The target is a DUF6894 domain-containing protein from Paracoccaceae, possibly one domain of it.

Target sequence: MSARYYFHLVDSDNFIRDDFGALAIDLADAHRAAAEIIEEFKMEQAHRYNQWHDWKLVVTDDTEQFALILPLAD

Starting nanobody, numbered sequentially along its chain: QVQLVESGGGSVQAGGSLRLSCAASGTISSIKILGWFRQAPGKEREGVAALNIVKDTPYYADSVKGRFTVSLDNAKNTVYLQMNSLKPEDTALYYCAATPSSSRFAAQAYFMEYWGQGTQVTVSA

The predicted pose of the binder on its target:
């Protein structure tokens, strides 16, 4: 059963909420989607990489429980 | 360089419908995502609906899914928000916004580059 997952950007001072989410088949699919989202963001924001170094992608499900936390930087 | 002008707001009773329009002008060929946001008194601004015009992909907040539809008329450079089955909770100032970014996050308010002045929607019980 697919579920809706939300992909938030977070650092120590900021929380950029994903108001829309995306459907994923399961947690493994949500993790794959999260990785793709991070790569796309890094490509688009390459000129501002230092500003995003300490940020994380925080993935929640539709009950607002944390499912994954992935750093944007390697 | 992009100007956005909203229209179509007003007052309706619960269960009614409104269609908001956002006319875009200026250097609009670079825009890749157009979106609708709303802010009720005492609340944070929230995304309502957005359209990635490169991928032809709409996004909706769960609270409006099935009731609201975003669409684009390329000939008029106008994005619409059709709002059906309106509820008092939909009462807010509605903003149109746009960005040249196409990343997954570009539909969020933080990444929007251009904003309209807003149009008021009031839904009475």

All structures and binding effects here are computed rather than measured, and may be mistaken.

The binder's Tyr110, in CDR3, rests against target Ile16 and Trp52. With Tyr110 to Leu, is binding tightened or loosened? Loosened, by the look of the prediction. Leucine reaches target Phe41 and Trp52 but leaves Ile16, and the binder shifts. Binder Ser102 and Ser103 lose their hydrogen bonds to target Glu44, which may outweigh a new one to Glu40.

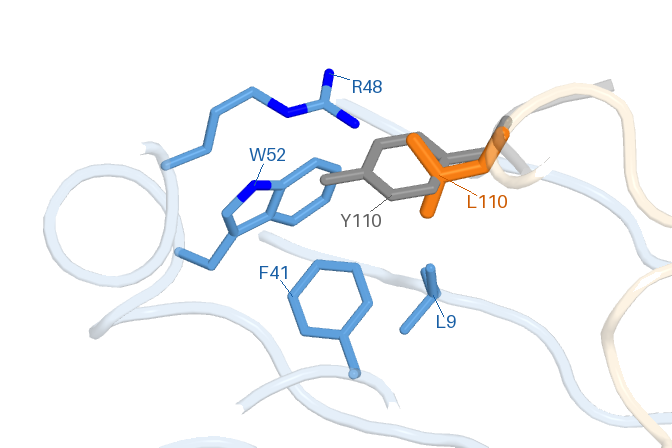
Tyr110 to Leu near target Phe41 and Trp52, with the old side chain gray and overlaid on the new pose, the new one orange and target residues blue. Here and below, any dashes link polar atoms that lie close in one sampled model; the text follows the consensus of the predictions, so the two can differ.

In CDR3, Gln108 lies against target Asp18 and Phe20, hydrogen-bonding to Asp18 and the Asp19 backbone. How is predicted binding affected by Gln108 to Ala? It isn't, really. Alanine only grazes target Ile16 and Arg17, so the glutamine's bonds seem to bring little net benefit.

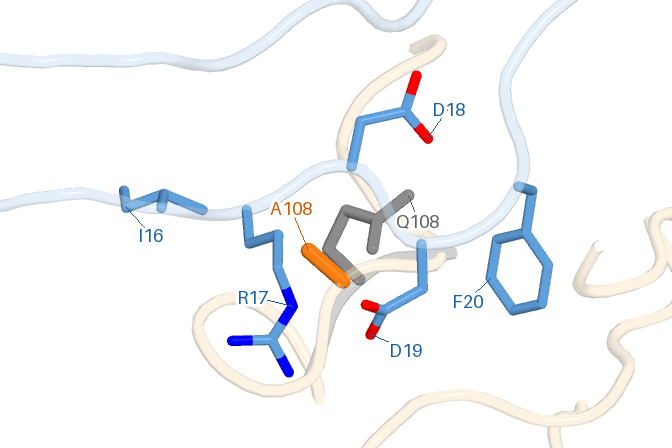
Gln108 to Ala beside target Ile16 through Phe20.

Is Gln108 to Asn, a shorter amide facing that same target loop, likely to harm binding? Yes, likely harmful. Asparagine trades the glutamine's contacts for target Ile16 and a hydrogen bond to the Arg17 backbone. Since alanine is tolerated, an awkwardly placed polar group is a likelier cause than the lost bonds.

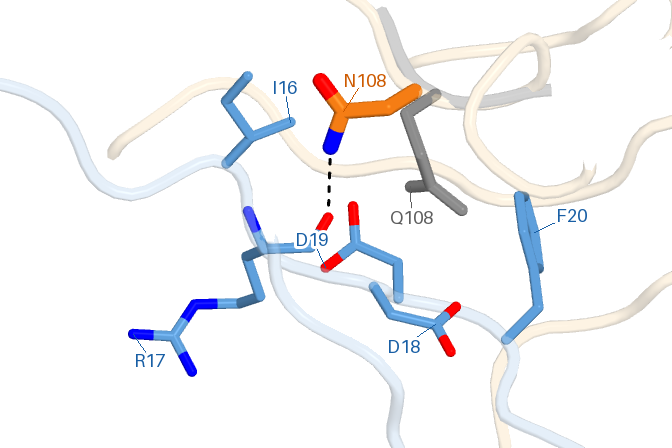
Gln108 to Asn with target Ile16, Arg17, Asp18, Asp19 and Phe20.

Would Tyr110 to Asp, replacing the ring that meets target Ile16 and Trp52, make the binder better? Probably not; it looks worse. Aspartate touches only Ile16. Neither it nor leucine bridges both residues as tyrosine does, which may matter in this incumbent.

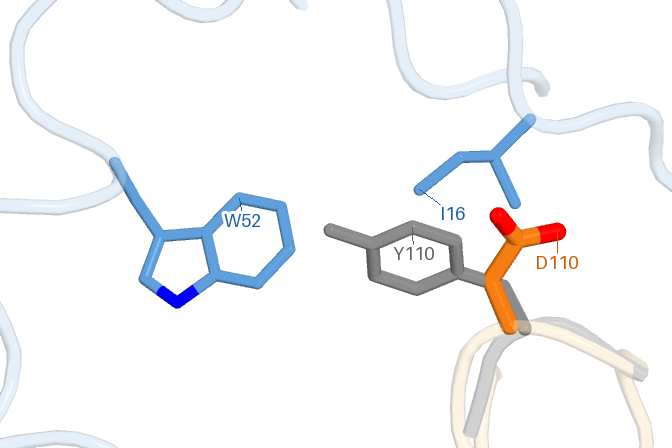
Tyr110 to Asp with target Ile16 and Trp52.

Phe111, in CDR3, nestles among target Leu9, Ile16, Phe41 and Trp52. Is the Phe111 to Asp variant expected to keep, gain or lose binding? It is likely to lose a great deal. The candidate cannot be placed reliably on the target, so its contacts are unknown. A small, charged side chain presumably suits this hydrophobic patch poorly.

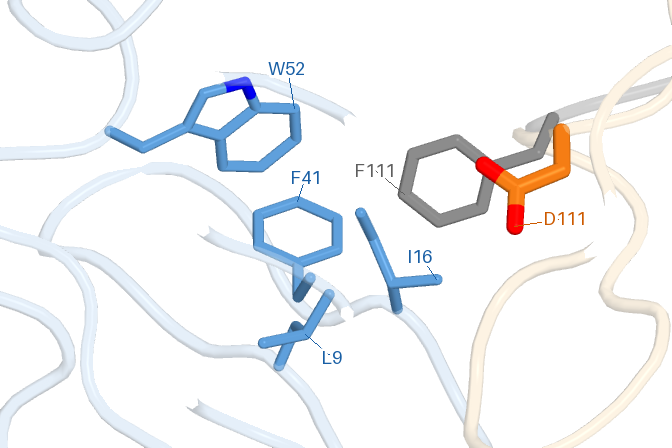
Phe111 to Asp, overlaid on the earlier pose, among target Leu9, Ile16, Phe41 and Trp52.

Phe105, also in CDR3, contacts target Phe7, Leu9, Ile37, Phe41 and Leu57. Does Phe105 to Lys tighten or loosen predicted binding? Seemingly neither. Lysine lies along target Phe7, Ala22 and Ile37 as the binder shifts. The serines' hydrogen bonds to target Glu44 disappear, but binder Ser103 now bonds to target Glu40 and binder Arg104 forms a salt bridge with target Glu36, perhaps compensating.

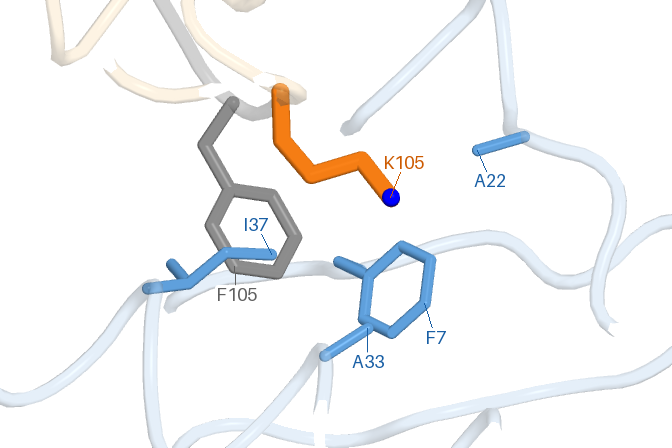
Phe105 to Lys, with the old binder overlaid on the new pose, near target Phe7, Ala22, Ala33 and Ile37.

The methyl of CDR3's Ala107 sits against target Phe20. How does Ala107 to Gly affect predicted binding? Negatively. Glycine scarcely reaches Phe20, binder Gln108 loses its hold on target Asp19 and Phe20, and binder Ser103 loses its side-chain bond to target Glu44. The methyl may both fill space and steady the loop.

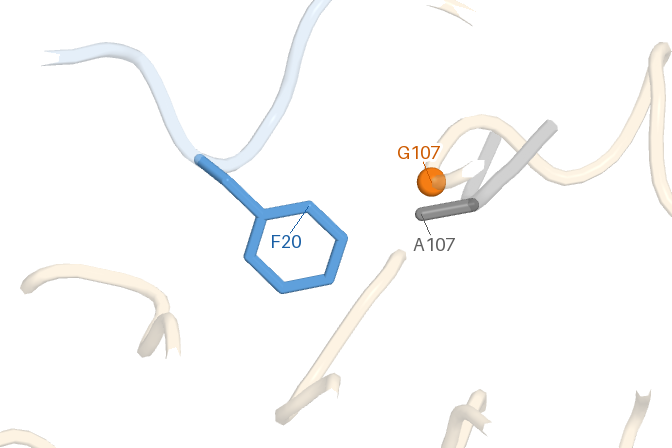
Ala107 to Gly beside target Phe20.

Ser101, in CDR3, hydrogen-bonds to target Glu44. Is Ser101 to Gly likely to be harmful to binding? No, likely beneficial, and this candidate becomes the incumbent. Glycine only brushes Glu44, so the contacts do not explain the gain. Its backbone freedom might let the loop settle more comfortably.

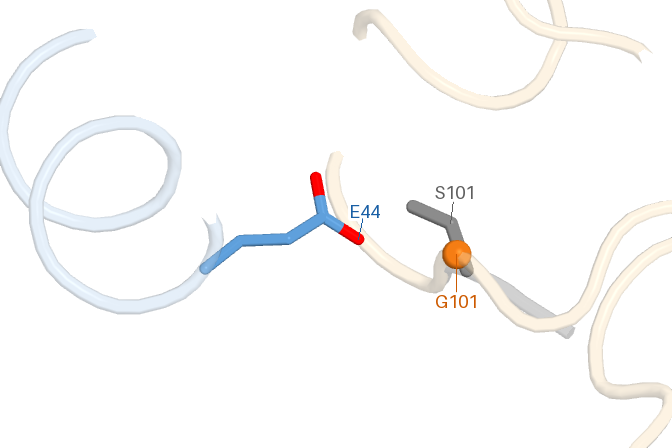
Ser101 to Gly next to target Glu44.

CDR3's Arg104 forms a salt bridge with target Asp18, leans on Ile37, and hydrogen-bonds to the Gly21 backbone and, through its own backbone, to Glu40. Would Arg104 to Tyr make the binder better? Probably, yes, and by a wide margin, so the mutation is carried forward. Tyrosine replaces the salt bridge with a hydrogen bond, keeps the other contacts, and adds packing against target Phe7, Asp18 and Ala22. A hydroxyl-tipped ring appears to satisfy both the nonpolar and polar parts of this site.

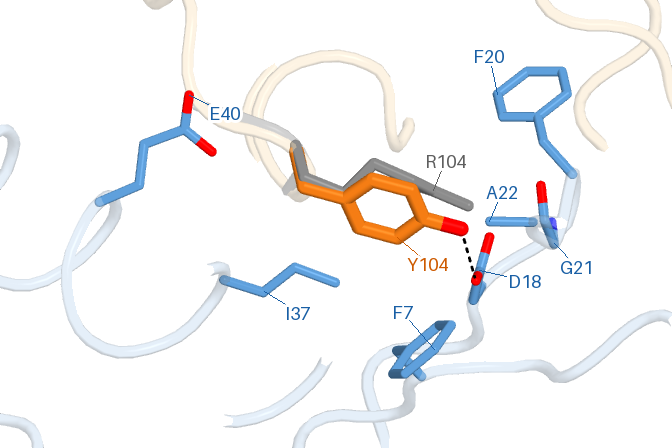
Arg104 to Tyr among target Phe7, Asp18, Gly21, Ala22, Ile37 and Glu40.

The incumbent's Phe105 still sits among target Phe7, Leu9, Ile37, Phe41 and Leu57. Should the Phe105 to Leu variant keep, gain or lose binding? It is likely to gain, and it takes over as incumbent. Leucine retains all those partners except Phe7, while framework Asp62 gains packing against target Arg4. A ring seems unnecessary here, and the smaller side chain may fit better beside binder Tyr104.

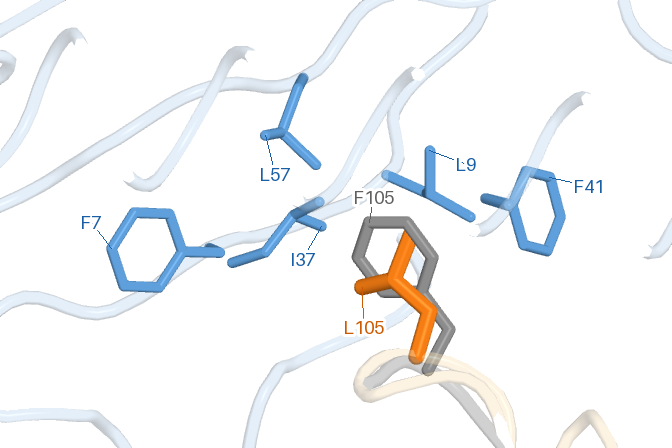
Phe105 to Leu with target Phe7, Leu9, Ile37, Phe41 and Leu57.

The binder's Tyr104 now touches target Phe7, Asp18 and Ile37 and hydrogen-bonds to Asp18, Gly21 and Glu40. With Tyr104 to Leu, is binding tightened or loosened? The prediction says loosened. Leucine preserves the packing but none of the hydrogen bonds, and binder Asp62 no longer presses against target Arg4. Nonpolar contact alone appears insufficient at 104.

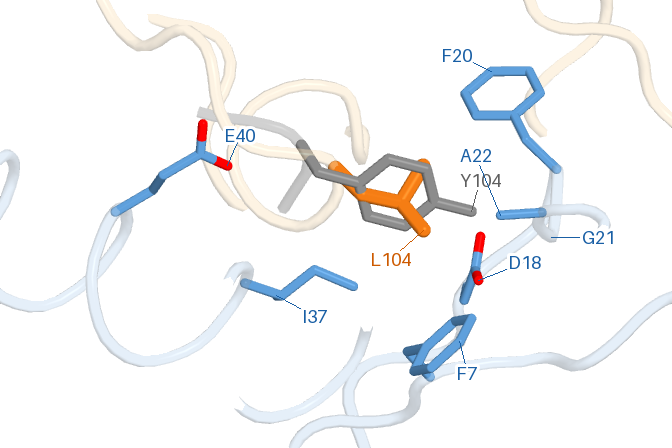
Tyr104 to Leu near target Phe7, Asp18, Gly21, Ile37 and Glu40.

In this incumbent, Tyr110 has only target Ile16 as a steady partner. What does Tyr110 to His do to predicted binding? Nothing much. Histidine also rests on Ile16, and a smaller ring is apparently enough for that.

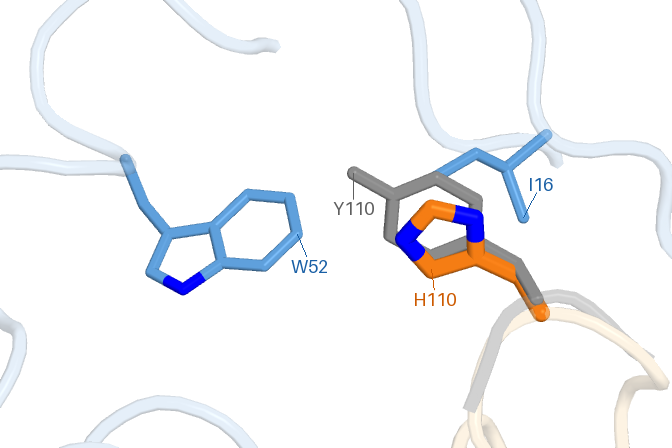
Tyr110 to His with target Ile16 and Trp52.

Ser103, in CDR3, sits against target Glu40 and hydrogen-bonds to target Glu44 through both backbone and side chain. Is Ser103 to Arg likely to harm binding? Yes, likely very harmful. Arginine touches both glutamates but makes no salt bridge and forfeits the hydrogen bonds. Binder Leu105 also loses target Leu57, and binder Asp62 its packing against target Arg4. Despite the complementary charge, arginine is probably too bulky this close to the target helix.

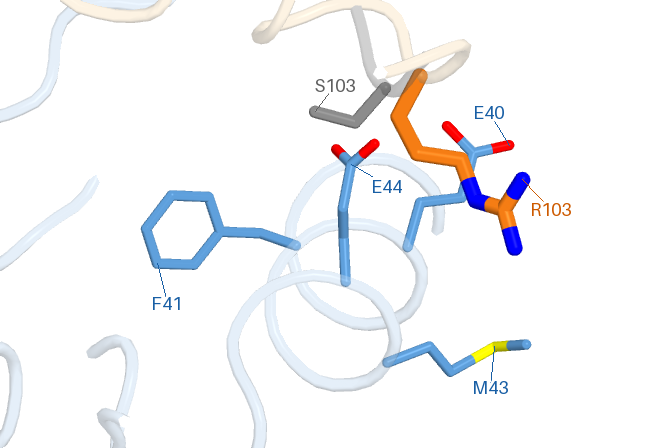
Ser103 to Arg beside target Glu40, Phe41, Met43 and Glu44.

Ile28, in CDR1, has no consistent contact with the target. Would Ile28 to Thr improve the binder? Probably not; it looks unchanged. Threonine finds no steady partner either, as expected away from the interface.

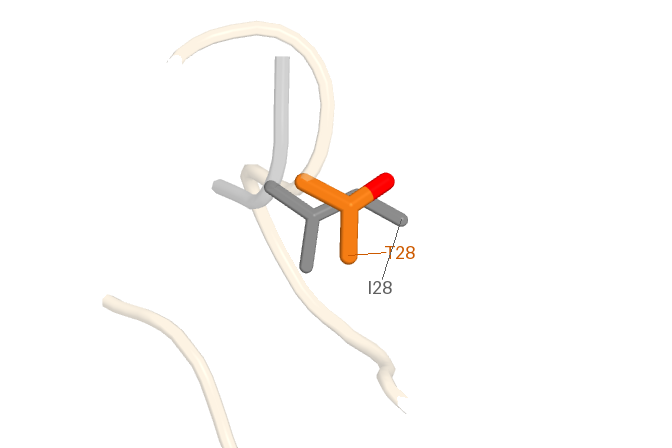
Ile28 to Thr, with no target residue close enough to show.

Is Tyr104 to Val, at the position touching target Phe7, Asp18, Gly21, Ile37 and Glu40, expected to keep, gain or lose binding? It is likely to lose heavily. Valine keeps only the Ile37 contact and the backbone bond to Glu40. It seems too short to span the site, missing even the Phe7 and Asp18 contacts that leucine manages.

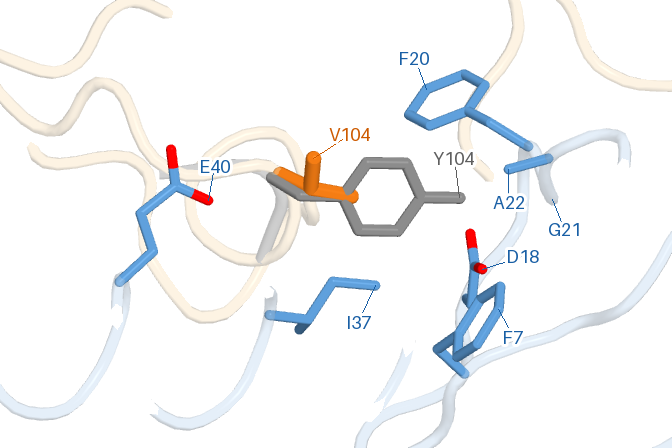
Tyr104 to Val near target Phe7, Asp18, Gly21, Ile37 and Glu40.

With Tyr110 to Glu, replacing the ring that lies on target Ile16, does predicted binding tighten or loosen? Seemingly neither. Glutamate maintains that contact, though binder Asp62 loses its packing against target Arg4. Its tolerance, unlike aspartate's earlier, could reflect greater length or an incumbent in which 110 no longer reaches target Trp52.

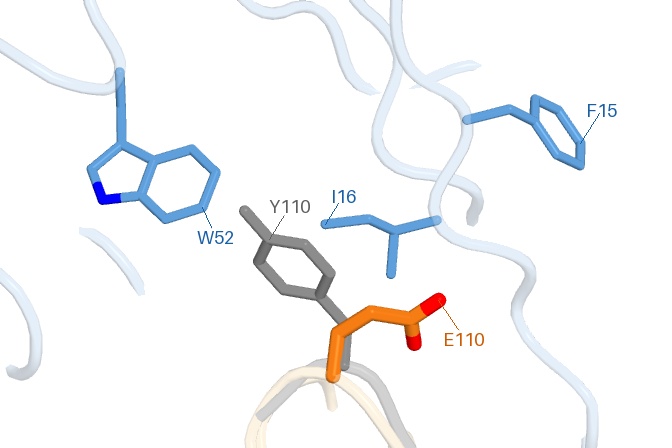
Tyr110 to Glu with target Phe15, Ile16 and Trp52.

The best design overall carries Ser101 to Gly, Arg104 to Tyr and Phe105 to Leu. It is predicted to bind far better than the starting nanobody, with a confidently modelled interface.

Final sequence: QVQLVESGGGSVQAGGSLRLSCAASGTISSIKILGWFRQAPGKEREGVAALNIVKDTPYYADSVKGRFTVSLDNAKNTVYLQMNSLKPEDTALYYCAATPGSSYLAAQAYFMEYWGQGTQVTVSA

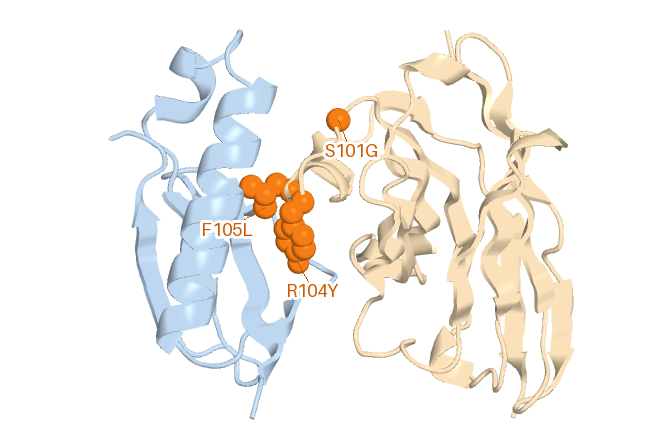
The final complex, with the target pale blue, the binder pale orange and the side chains that differ from the start as orange spheres.

What does this target want from a binder? The predictions favor a CDR3 that covers its hydrophobic surface and hydrogen-bonds along the edges. They favor tyrosine at binder position 104, spanning target Phe7 and Ile37 while bonding to Asp18 and Gly21. Leucine suits 105, against target Leu9, Ile37, Phe41 and Leu57, and phenylalanine suits 111, against target Leu9, Ile16, Phe41 and Trp52. Small residues do well nearby: glycine at 101, serine at 103 to bond with target Glu44, and alanine at 107 against target Phe20. Framework and CDR2 contacts with target Arg4, Arg17, Asp19, Phe20 and Glu40 persist but go untested.

The predictions argue most strongly against aspartate at 111, arginine at 103 and valine at 104, and also against leucine at 104, glycine at 107 and asparagine at 108. Position 108 tolerates alanine. Position 110 accepts histidine or glutamate in the final design, although leucine and aspartate fare worse there in the starting one.